Side-chain swaps in a nanobody against a DUF1697 protein

The site on this DUF1697 domain-containing protein from Hyphomicrobiales posed a problem of mixed chemistry. Its helices, strands and loops set nonpolar side chains among arginines, asparagines and glycines, so a binder had to cover greasy surface without stranding polar groups away from water. All structures and binding effects described here were predicted by computation, and none was measured at the bench.

Target sequence: MATKPSTYVILLRAIGPVTHRLMSMAAWREASAVAGFEAPETLVNTGNMIAGFDGSAIRASLVMADLLQGFGLGENVVPIVRKPSVLQRLIKADPIGEAAINRSNQTGVYFFAASKPDFSWLAAYDGPEAVHVVQDHLVIDFRGDVAQSGRLIRLIDKQCGVNTARNWNSVRRIAERCGMRDNSMRSASRSTGGP

Starting nanobody: QVQLVESGGGLVQAGGSLRLSCAASGYTFLINDVGWFRQAPGKEREGVAAMDVNLGITLYADSVKGRFTISRDKGKNTVYLQMDSLKPEDTATYYCAAFLDLPFGIFTTHWGQGTQVTVSS

The two are predicted to dock like this:
Amino acid sequence: MATKPSTYVILLRAIGPVTHRLMSMAAWREASAVAGFEAPETLVNTGNMIAGFDGSAIRASLVMADLLQGFGLGENVVPIVRKPSVLQRLIKADPIGEAAINRSNQTGVYFFAASKPDFSWLAAYDGPEAVHVVQDHLVIDFRGDVAQSGRLIRLIDKQCGVNTARNWNSVRRIAERCGMRDNSMRSASRSTGGP
Amino acid sequence: QVQLVESGGGLVQAGGSLRLSCAASGYTFLINDVGWFRQAPGKEREGVAAMDVNLGITLYADSVKGRFTISRDKGKNTVYLQMDSLKPEDTATYYCAAFLDLPFGIFTTHWGQGTQVTVSS
Repeated sequence: MATKPSTYVILLRAIGPVTHRLMSMAAWREASAVAGFEAPETLVNTGNMIAGFDGSAIRASLVMADLLQGFGLGENVVPIVRKPSVLQRLIKADPIGEAAINRSNQTGVYFFAASKPDFSWLAAYDGPEAVHVVQDHLVIDFRGDVAQSGRLIRLIDKQCGVNTARNWNSVRRIAERCGMRDNSMRSASRSTGGP
Repeated sequence: QVQLVESGGGLVQAGGSLRLSCAASGYTFLINDVGWFRQAPGKEREGVAAMDVNLGITLYADSVKGRFTISRDKGKNTVYLQMDSLKPEDTATYYCAAFLDLPFGIFTTHWGQGTQVTVSS
């Protein structure tokens, strides 16, 4: 009786031009497969991966962090791992509405490495952005050019720790792709496992 | 926002040295990579040196390896390009660039105004 690996979304922070020269997306997929990630797939031009893994999200994160060090990417390129159901719940909650689709570069989700980020500082925050807490994540409408929101970005970094963010359209695309993979994996599992 | 101000350009004899500086101000914590680019008249802008500010990893164009060194001063938010053994073909306008890692996967490049380096025979 074969155990079915869990699907994980893996988000990298701090991938820029120099680090991209050290690790291409193709090299990342290949190393991930060698390390035990099943059918690793990268999406969009940022560090987003969907892969199967036989183990917990915490174990997946540790294995991923170790393989990233093999590329010479130090502790600053930190993997943040989520189950697809987390992204699906964020999309369903949808605190910023359909306008976020039309302003995707101004709206999106912050993901945190900490399991329980401290959001208490939001009570005193009076900036122009619309910030929503959804299940240990921040969903933000910057309501303008993100480059002008340095105060909020700094507070998130300082108060909540290691994080990475994706625009709303990217979160939707990743969640959709996870659903398509789950259907394919269920079909393949039924075929190989039989009745 | 981030502002970049270059300095240190000038006229120098072949075989000489110059040190360019790039002072950053504003939301400098957003800077993920810094780099130096150059553009000679009638040519495309080309990368010369780059650094990931968090990892300290540096990259150089083949034409400048061993002669140019990128470095930074964490306390002053300043990036330097030490240029040694200068050649006439190094003559160009040199630009400092910062690659900002904005939220939501938005990466933007912010440029300084440039500083002229002229290397005479």

Numbering ran sequentially along each chain, not by an antibody scheme. Each mutant was made from and compared with the reference, meaning the best design up to that point.

1. Modeling suggested that, upon Phe29His, Asn32Asp and Asp33Gly in CDR1, the binder lost much of its affinity. In the reference, Phe29 lay against target Gly150, Ile153 and Arg154, while Asn32 only grazed the surface. Binder Asp33 met target Pro17 and Val18 and hydrogen-bonded to the Val18 backbone. The mutant could not be placed reliably, and no single swap could be blamed.

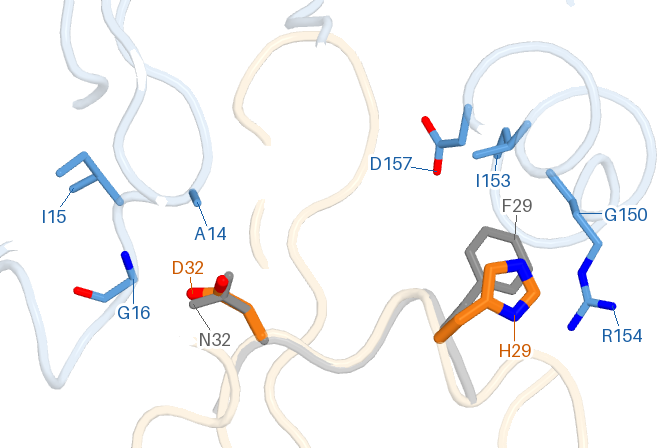
Phe29His and Asn32Asp overlaid on the earlier pose near target Ala14, Gly16, Ile153 and Arg154, with old side chains gray, new ones orange and target residues blue. Dashes in these pictures mark polar contacts in a single prediction; the text follows the consensus of the predictions, so the two can differ.

2. Basically, Phe29Asp pushed predicted binding downward. The aspartate formed a salt bridge with target Arg154 but gave up the ring's contacts with Gly150 and Ile153. Pairing charges apparently did not repay the lost coverage of that helix.

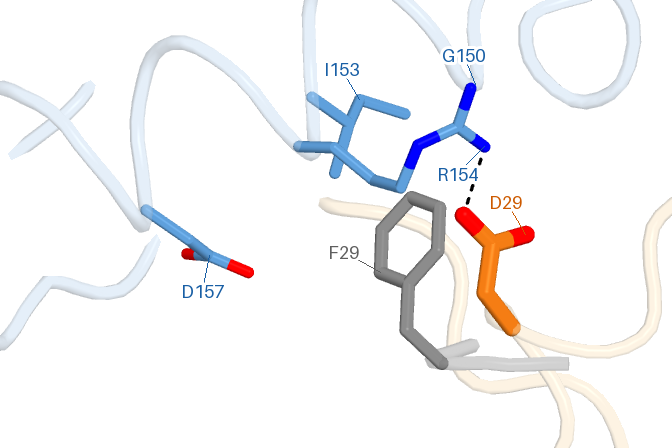
Phe29Asp beside target Gly150, Ile153, Arg154 and Asp157.

3. With Asp52Tyr in CDR2, modeled binding weakened sharply. The short aspartate had rested against target Val18, and the mutant gave no dependable pose. The much larger tyrosine may not have fitted there.

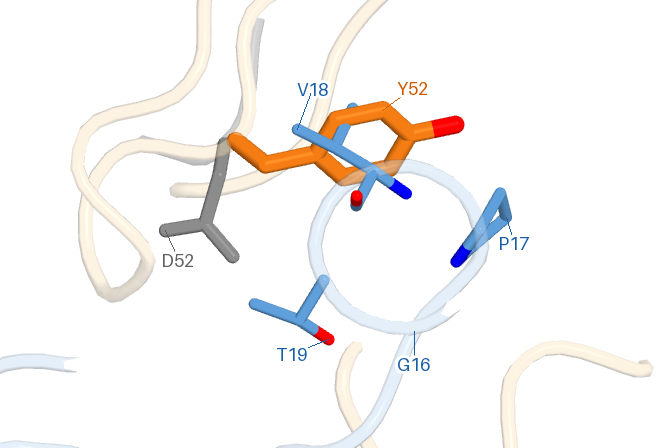
Asp52Tyr overlaid on the earlier pose beside target Gly16 through Thr19.

4. With Phe104Val in place in CDR3, the binder outperformed the reference in the prediction. The phenylalanine had spread across target Gln106 through Gly108, Tyr110, Phe142 and Ala165 through Asn167. Valine kept only Gly108, Phe142, Arg166 and Asn167 of these, and its main-chain hydrogen bond went to target Asn167 instead of Ala165. Removing the ring perhaps let the loop settle more comfortably. This mutant became the reference.

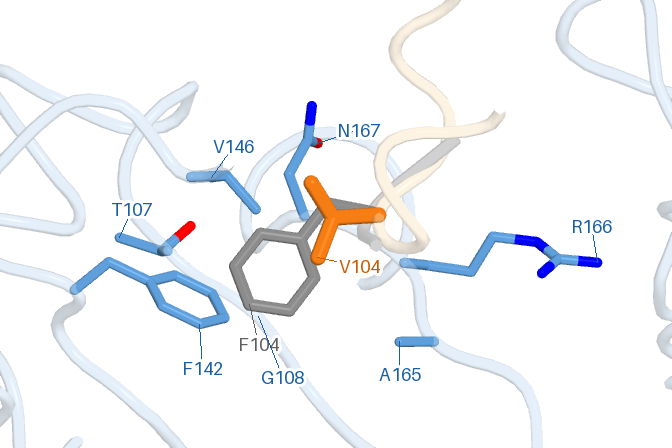
Phe104Val among target Gly108, Phe142, Ala165, Arg166 and Asn167.

5. The computed effect of Leu59Phe on binding, judged against the reference, was a reduction. This CDR2 position kept target Val18 and Arg21 and added Leu22. Elsewhere a few contacts formed, while binder Val104 lost target Arg166. The contacts did not clearly explain the decline, and the reference stood.

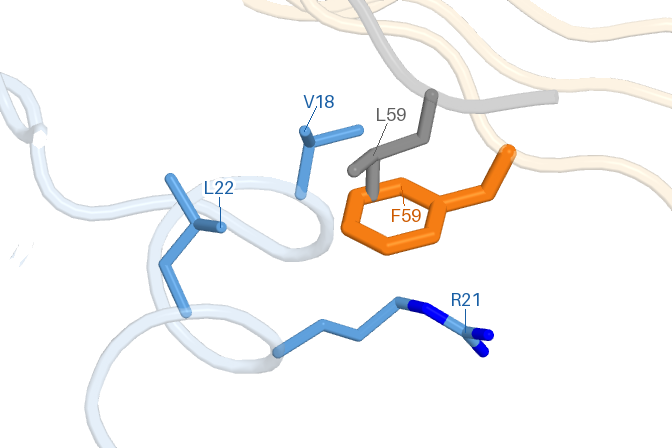
Leu59Phe beside target Val18, Arg21 and Leu22.

6. Modeling suggested that, upon Leu59Phe, Val104Gln and Thr108Tyr together, the binder gained affinity. Phe59 again reached target Leu22, while Gln104 lost valine's packing and main-chain hydrogen bond and merely brushed the target. In CDR3, Tyr108 lay against target Pro17, where threonine had made no lasting contact. Aromatic rings pack well on proline, making this a plausible contributor, but the swap was not tested alone. All three were carried forward.

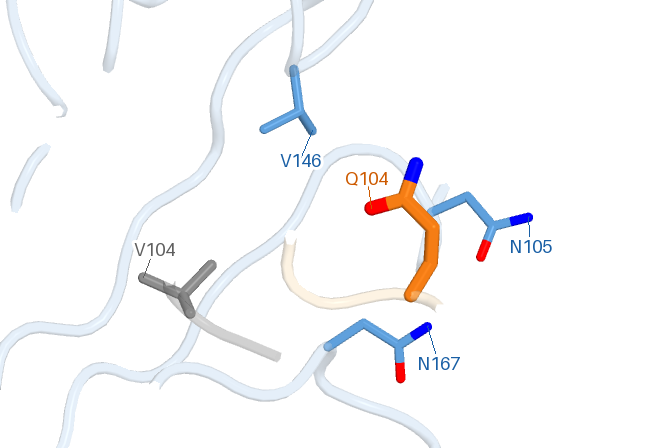
Val104Gln near target Asn105, Val146 and Asn167, with the old binder overlaid on the new pose.

7. Tyr27Ile in CDR1 pushed predicted binding steeply downward. Tyrosine had covered target Gln148 and Gly150, and no trustworthy pose emerged with isoleucine. A flat ring probably suited the surface over a helical glycine better than a branched side chain did.

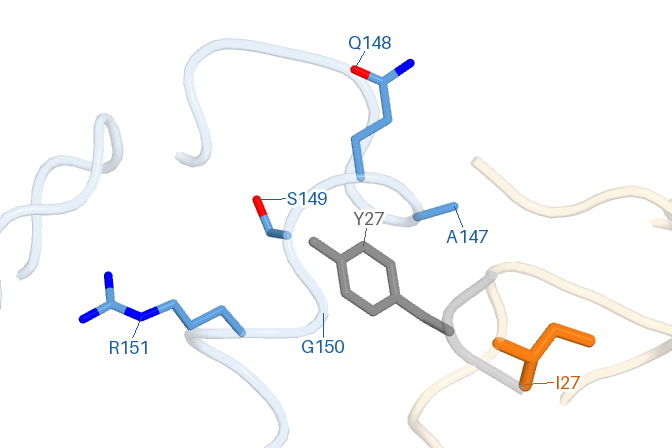
Tyr27Ile overlaid on the earlier pose beside target Ala147 through Arg151.

8. With Thr109Ile in CDR3, computed binding weakened. Neither side chain touched the target consistently. Neighboring binder Tyr108 gained target Ala147 and a hydrogen bond to Asp145, while binder Phe59 lost target Leu22. The effect seemed indirect, and the contacts left its cause unclear.

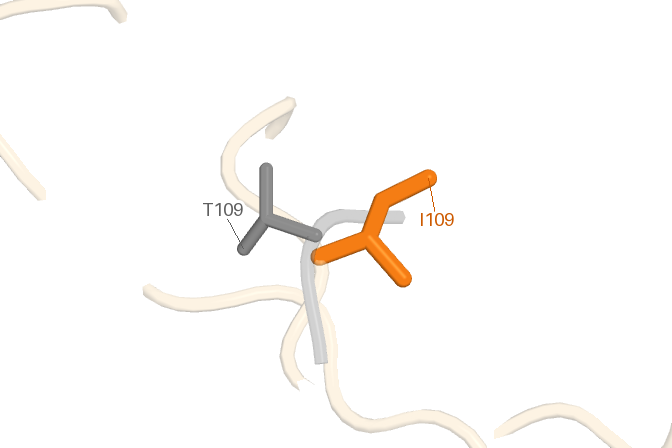
Thr109Ile, with no target residue near enough to be drawn.

9. With Phe29Leu in place, the binder was predicted to underperform the reference by a wide margin. The ring had covered target Gly150, Ile153 and Arg154, and the leucine mutant could not be positioned with confidence. Nonpolar character alone thus seemed insufficient. Aspartate had cost less on an earlier reference, perhaps because its salt bridge partly compensated for the missing ring.

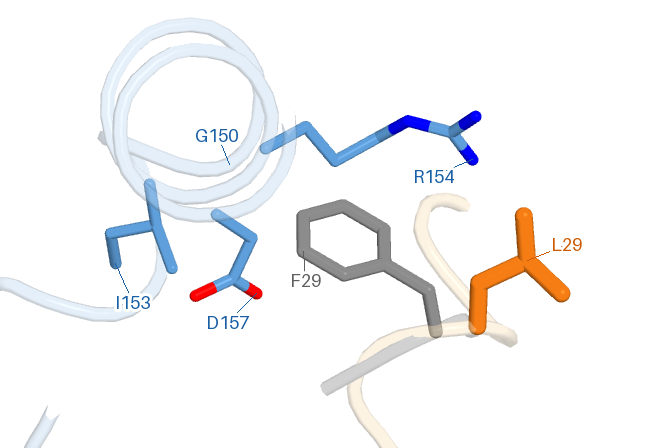
Phe29Leu beside target Gly150, Ile153, Arg154 and Asp157.

10. The modeled effect of Pro103Leu in CDR3, judged against the reference, was an improvement in binding. Leucine kept target Val146, Ala165 and Arg166 but lost proline's contacts with Gly108 and Asn167, including a main-chain hydrogen bond to the latter. Binder Gln104 now reached target Arg166. The contacts alone did not explain the gain, though releasing proline's backbone constraint may have improved the fit. This mutant became the reference.

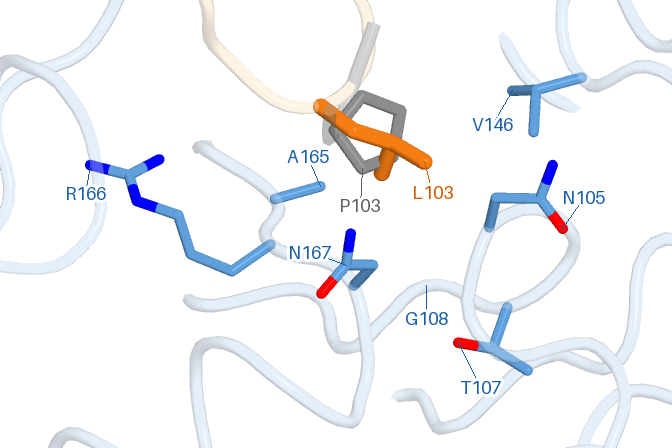
Pro103Leu among target Gly108, Val146, Ala165, Arg166 and Asn167.

11. Modeling suggested that, upon Asp101Glu, Ile106Val and Tyr108Pro in CDR3, the binder lost a great deal of affinity. Glu101 made firmer contact with target Ala14, but Val106 lost isoleucine's hold on target Gly16, His20 and Thr46, and Pro108 did not reach target Pro17. Binder Phe59 also came away from target Val18 and Leu22. Lost packing was the likely cause, although the three swaps could not be separated.

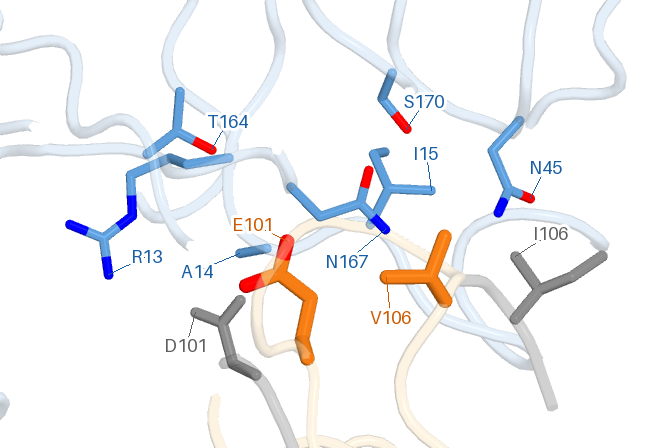
Ile106Val and Asp101Glu near target Arg13, Ala14, Ile15 and Asn167, with the old binder overlaid on the new pose.

12. Basically, Tyr108Glu pushed expected binding far downward. The swap removed the ring from target Pro17 and put a negative charge near target Asp145. Binder Phe99 also lost target Ile15 and Gly16. Charge repulsion probably compounded the loss of packing.

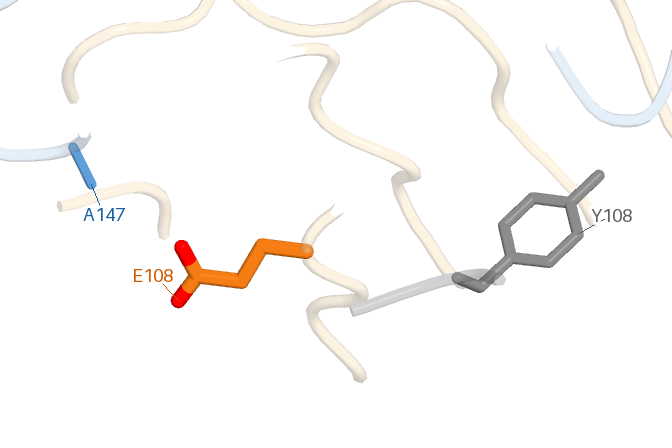
Tyr108Glu near target Ala147, with the old binder overlaid on the new pose.

13. With Asp33Ser, predicted binding weakened greatly. Aspartate had fitted against target Gly16, Pro17 and Val18 and hydrogen-bonded to the Val18 backbone, whereas serine only skimmed the last two. Carboxylates pair well with free backbone NH groups at the start of a helix, and the shorter, neutral serine presumably could not fill that role.

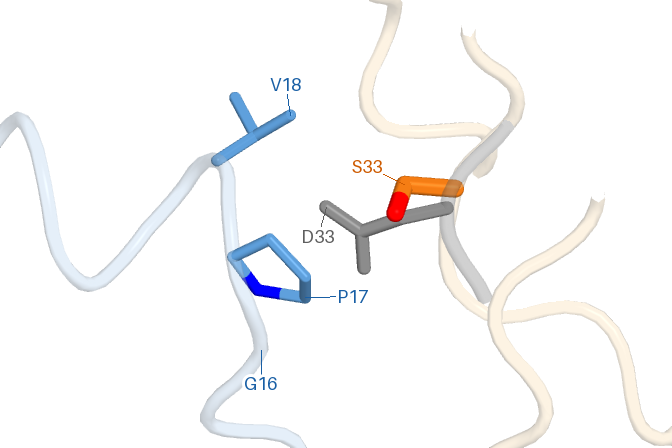
Asp33Ser beside target Gly16, Pro17 and Val18.

14. With Tyr27Trp and Leu30Glu in CDR1 and Ile57Gln in CDR2, the modeled binder fell far short of the reference. Trp27 met target Ala147 instead of Gln148 and Gly150, Glu30 lost leucine's contact with target Ile153, and Gln57 only grazed target Val18, where isoleucine had packed. The binder shifted, and its Asp33 left target Gly16 and Pro17. The larger ring, the two polar replacements or both could have been responsible.

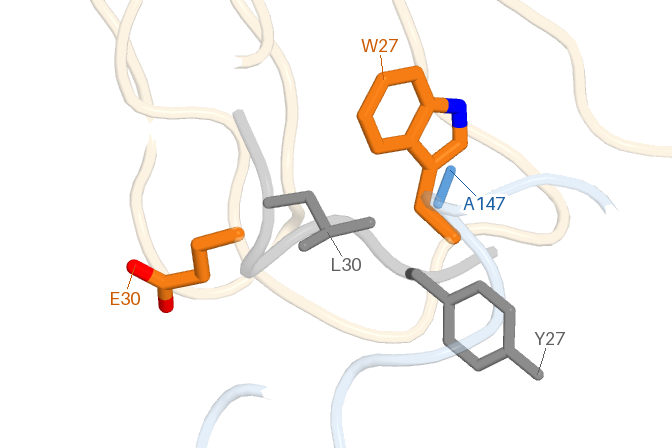
Tyr27Trp and Leu30Glu with target Ala147, the old binder overlaid on the new pose.

15. The predicted effect of Asp52Met, Leu103Gln and Ile106Leu on binding was a large reduction. In the reference, Asp52 had touched target Val18, Leu103 the target's Val146 patch, and Ile106 target Gly16, His20 and Thr46. With all three changed and no reliable pose, the loss could not be assigned.

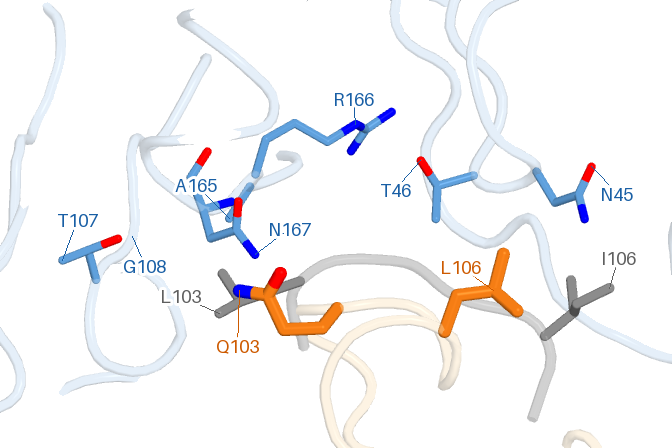
Leu103Gln and Ile106Leu near target Thr46, Gly108, Ala165, Arg166 and Asn167.

16. Modeling suggested that, upon Gly105Asp in CDR3, the binder lost affinity. Glycine had made only glancing contacts, whereas aspartate lay against target Arg166 and Asn167 and hydrogen-bonded to Ser170 and the Asn167 backbone. Binder Ile106, however, lost target Gly16 and His20. That loss, or the cost of stripping water from a carboxylate, may have outweighed the new bonds.

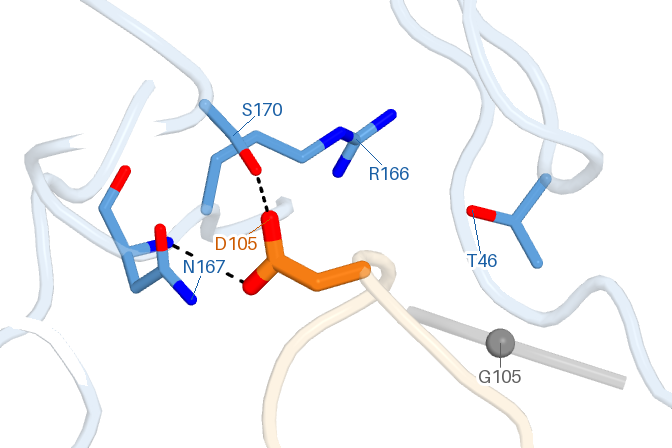
Gly105Asp near target Thr46, Arg166, Asn167 and Ser170, with the old binder overlaid on the new pose.

The best design overall was mutant 10, which carried Leu59Phe, Pro103Leu, Phe104Gln (by way of valine) and Thr108Tyr. It was predicted to bind far better than the starting nanobody, and its interface was modeled with confidence.

Final sequence: QVQLVESGGGLVQAGGSLRLSCAASGYTFLINDVGWFRQAPGKEREGVAAMDVNLGITFYADSVKGRFTISRDKGKNTVYLQMDSLKPEDTATYYCAAFLDLLQGIFYTHWGQGTQVTVSS

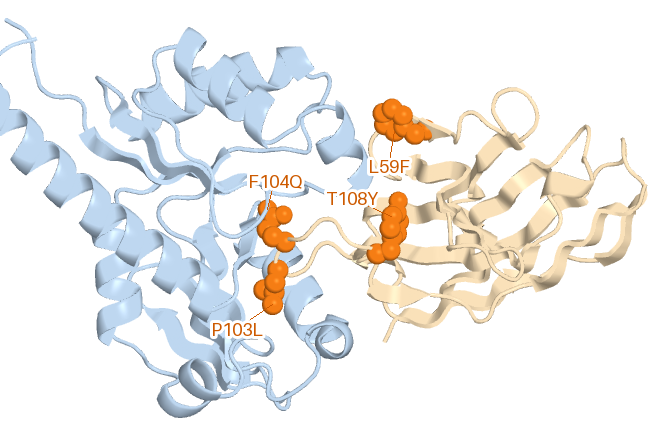
The whole final complex, with the target pale blue, the binder pale orange and the side chains that differ from the start as orange spheres.

Taken together, the predictions favored a binder that enclosed the target's Gly16 to Val18 stretch, with an aspartate at binder position 33 to meet the backbone and a tyrosine at 108 against target Pro17. Binder Asp52, Ile57, Phe59, Phe99 and Ile106 completed that patch, although Phe59 was unfavorable when introduced alone. On the helix around target Gly150, the models preferred the binder's aromatic Tyr27 and Phe29. Near target Val146 and Arg166, they favored leucine over proline at binder position 103 and needed no ring at 104.

The predictions argued against aliphatic replacements for the CDR1 rings, a bulky residue at binder position 52, serine at 33, isoleucine at 109 and acidic residues at 105 or 108. New salt bridges or hydrogen bonds did not by themselves raise predicted affinity when existing packing was lost to make them.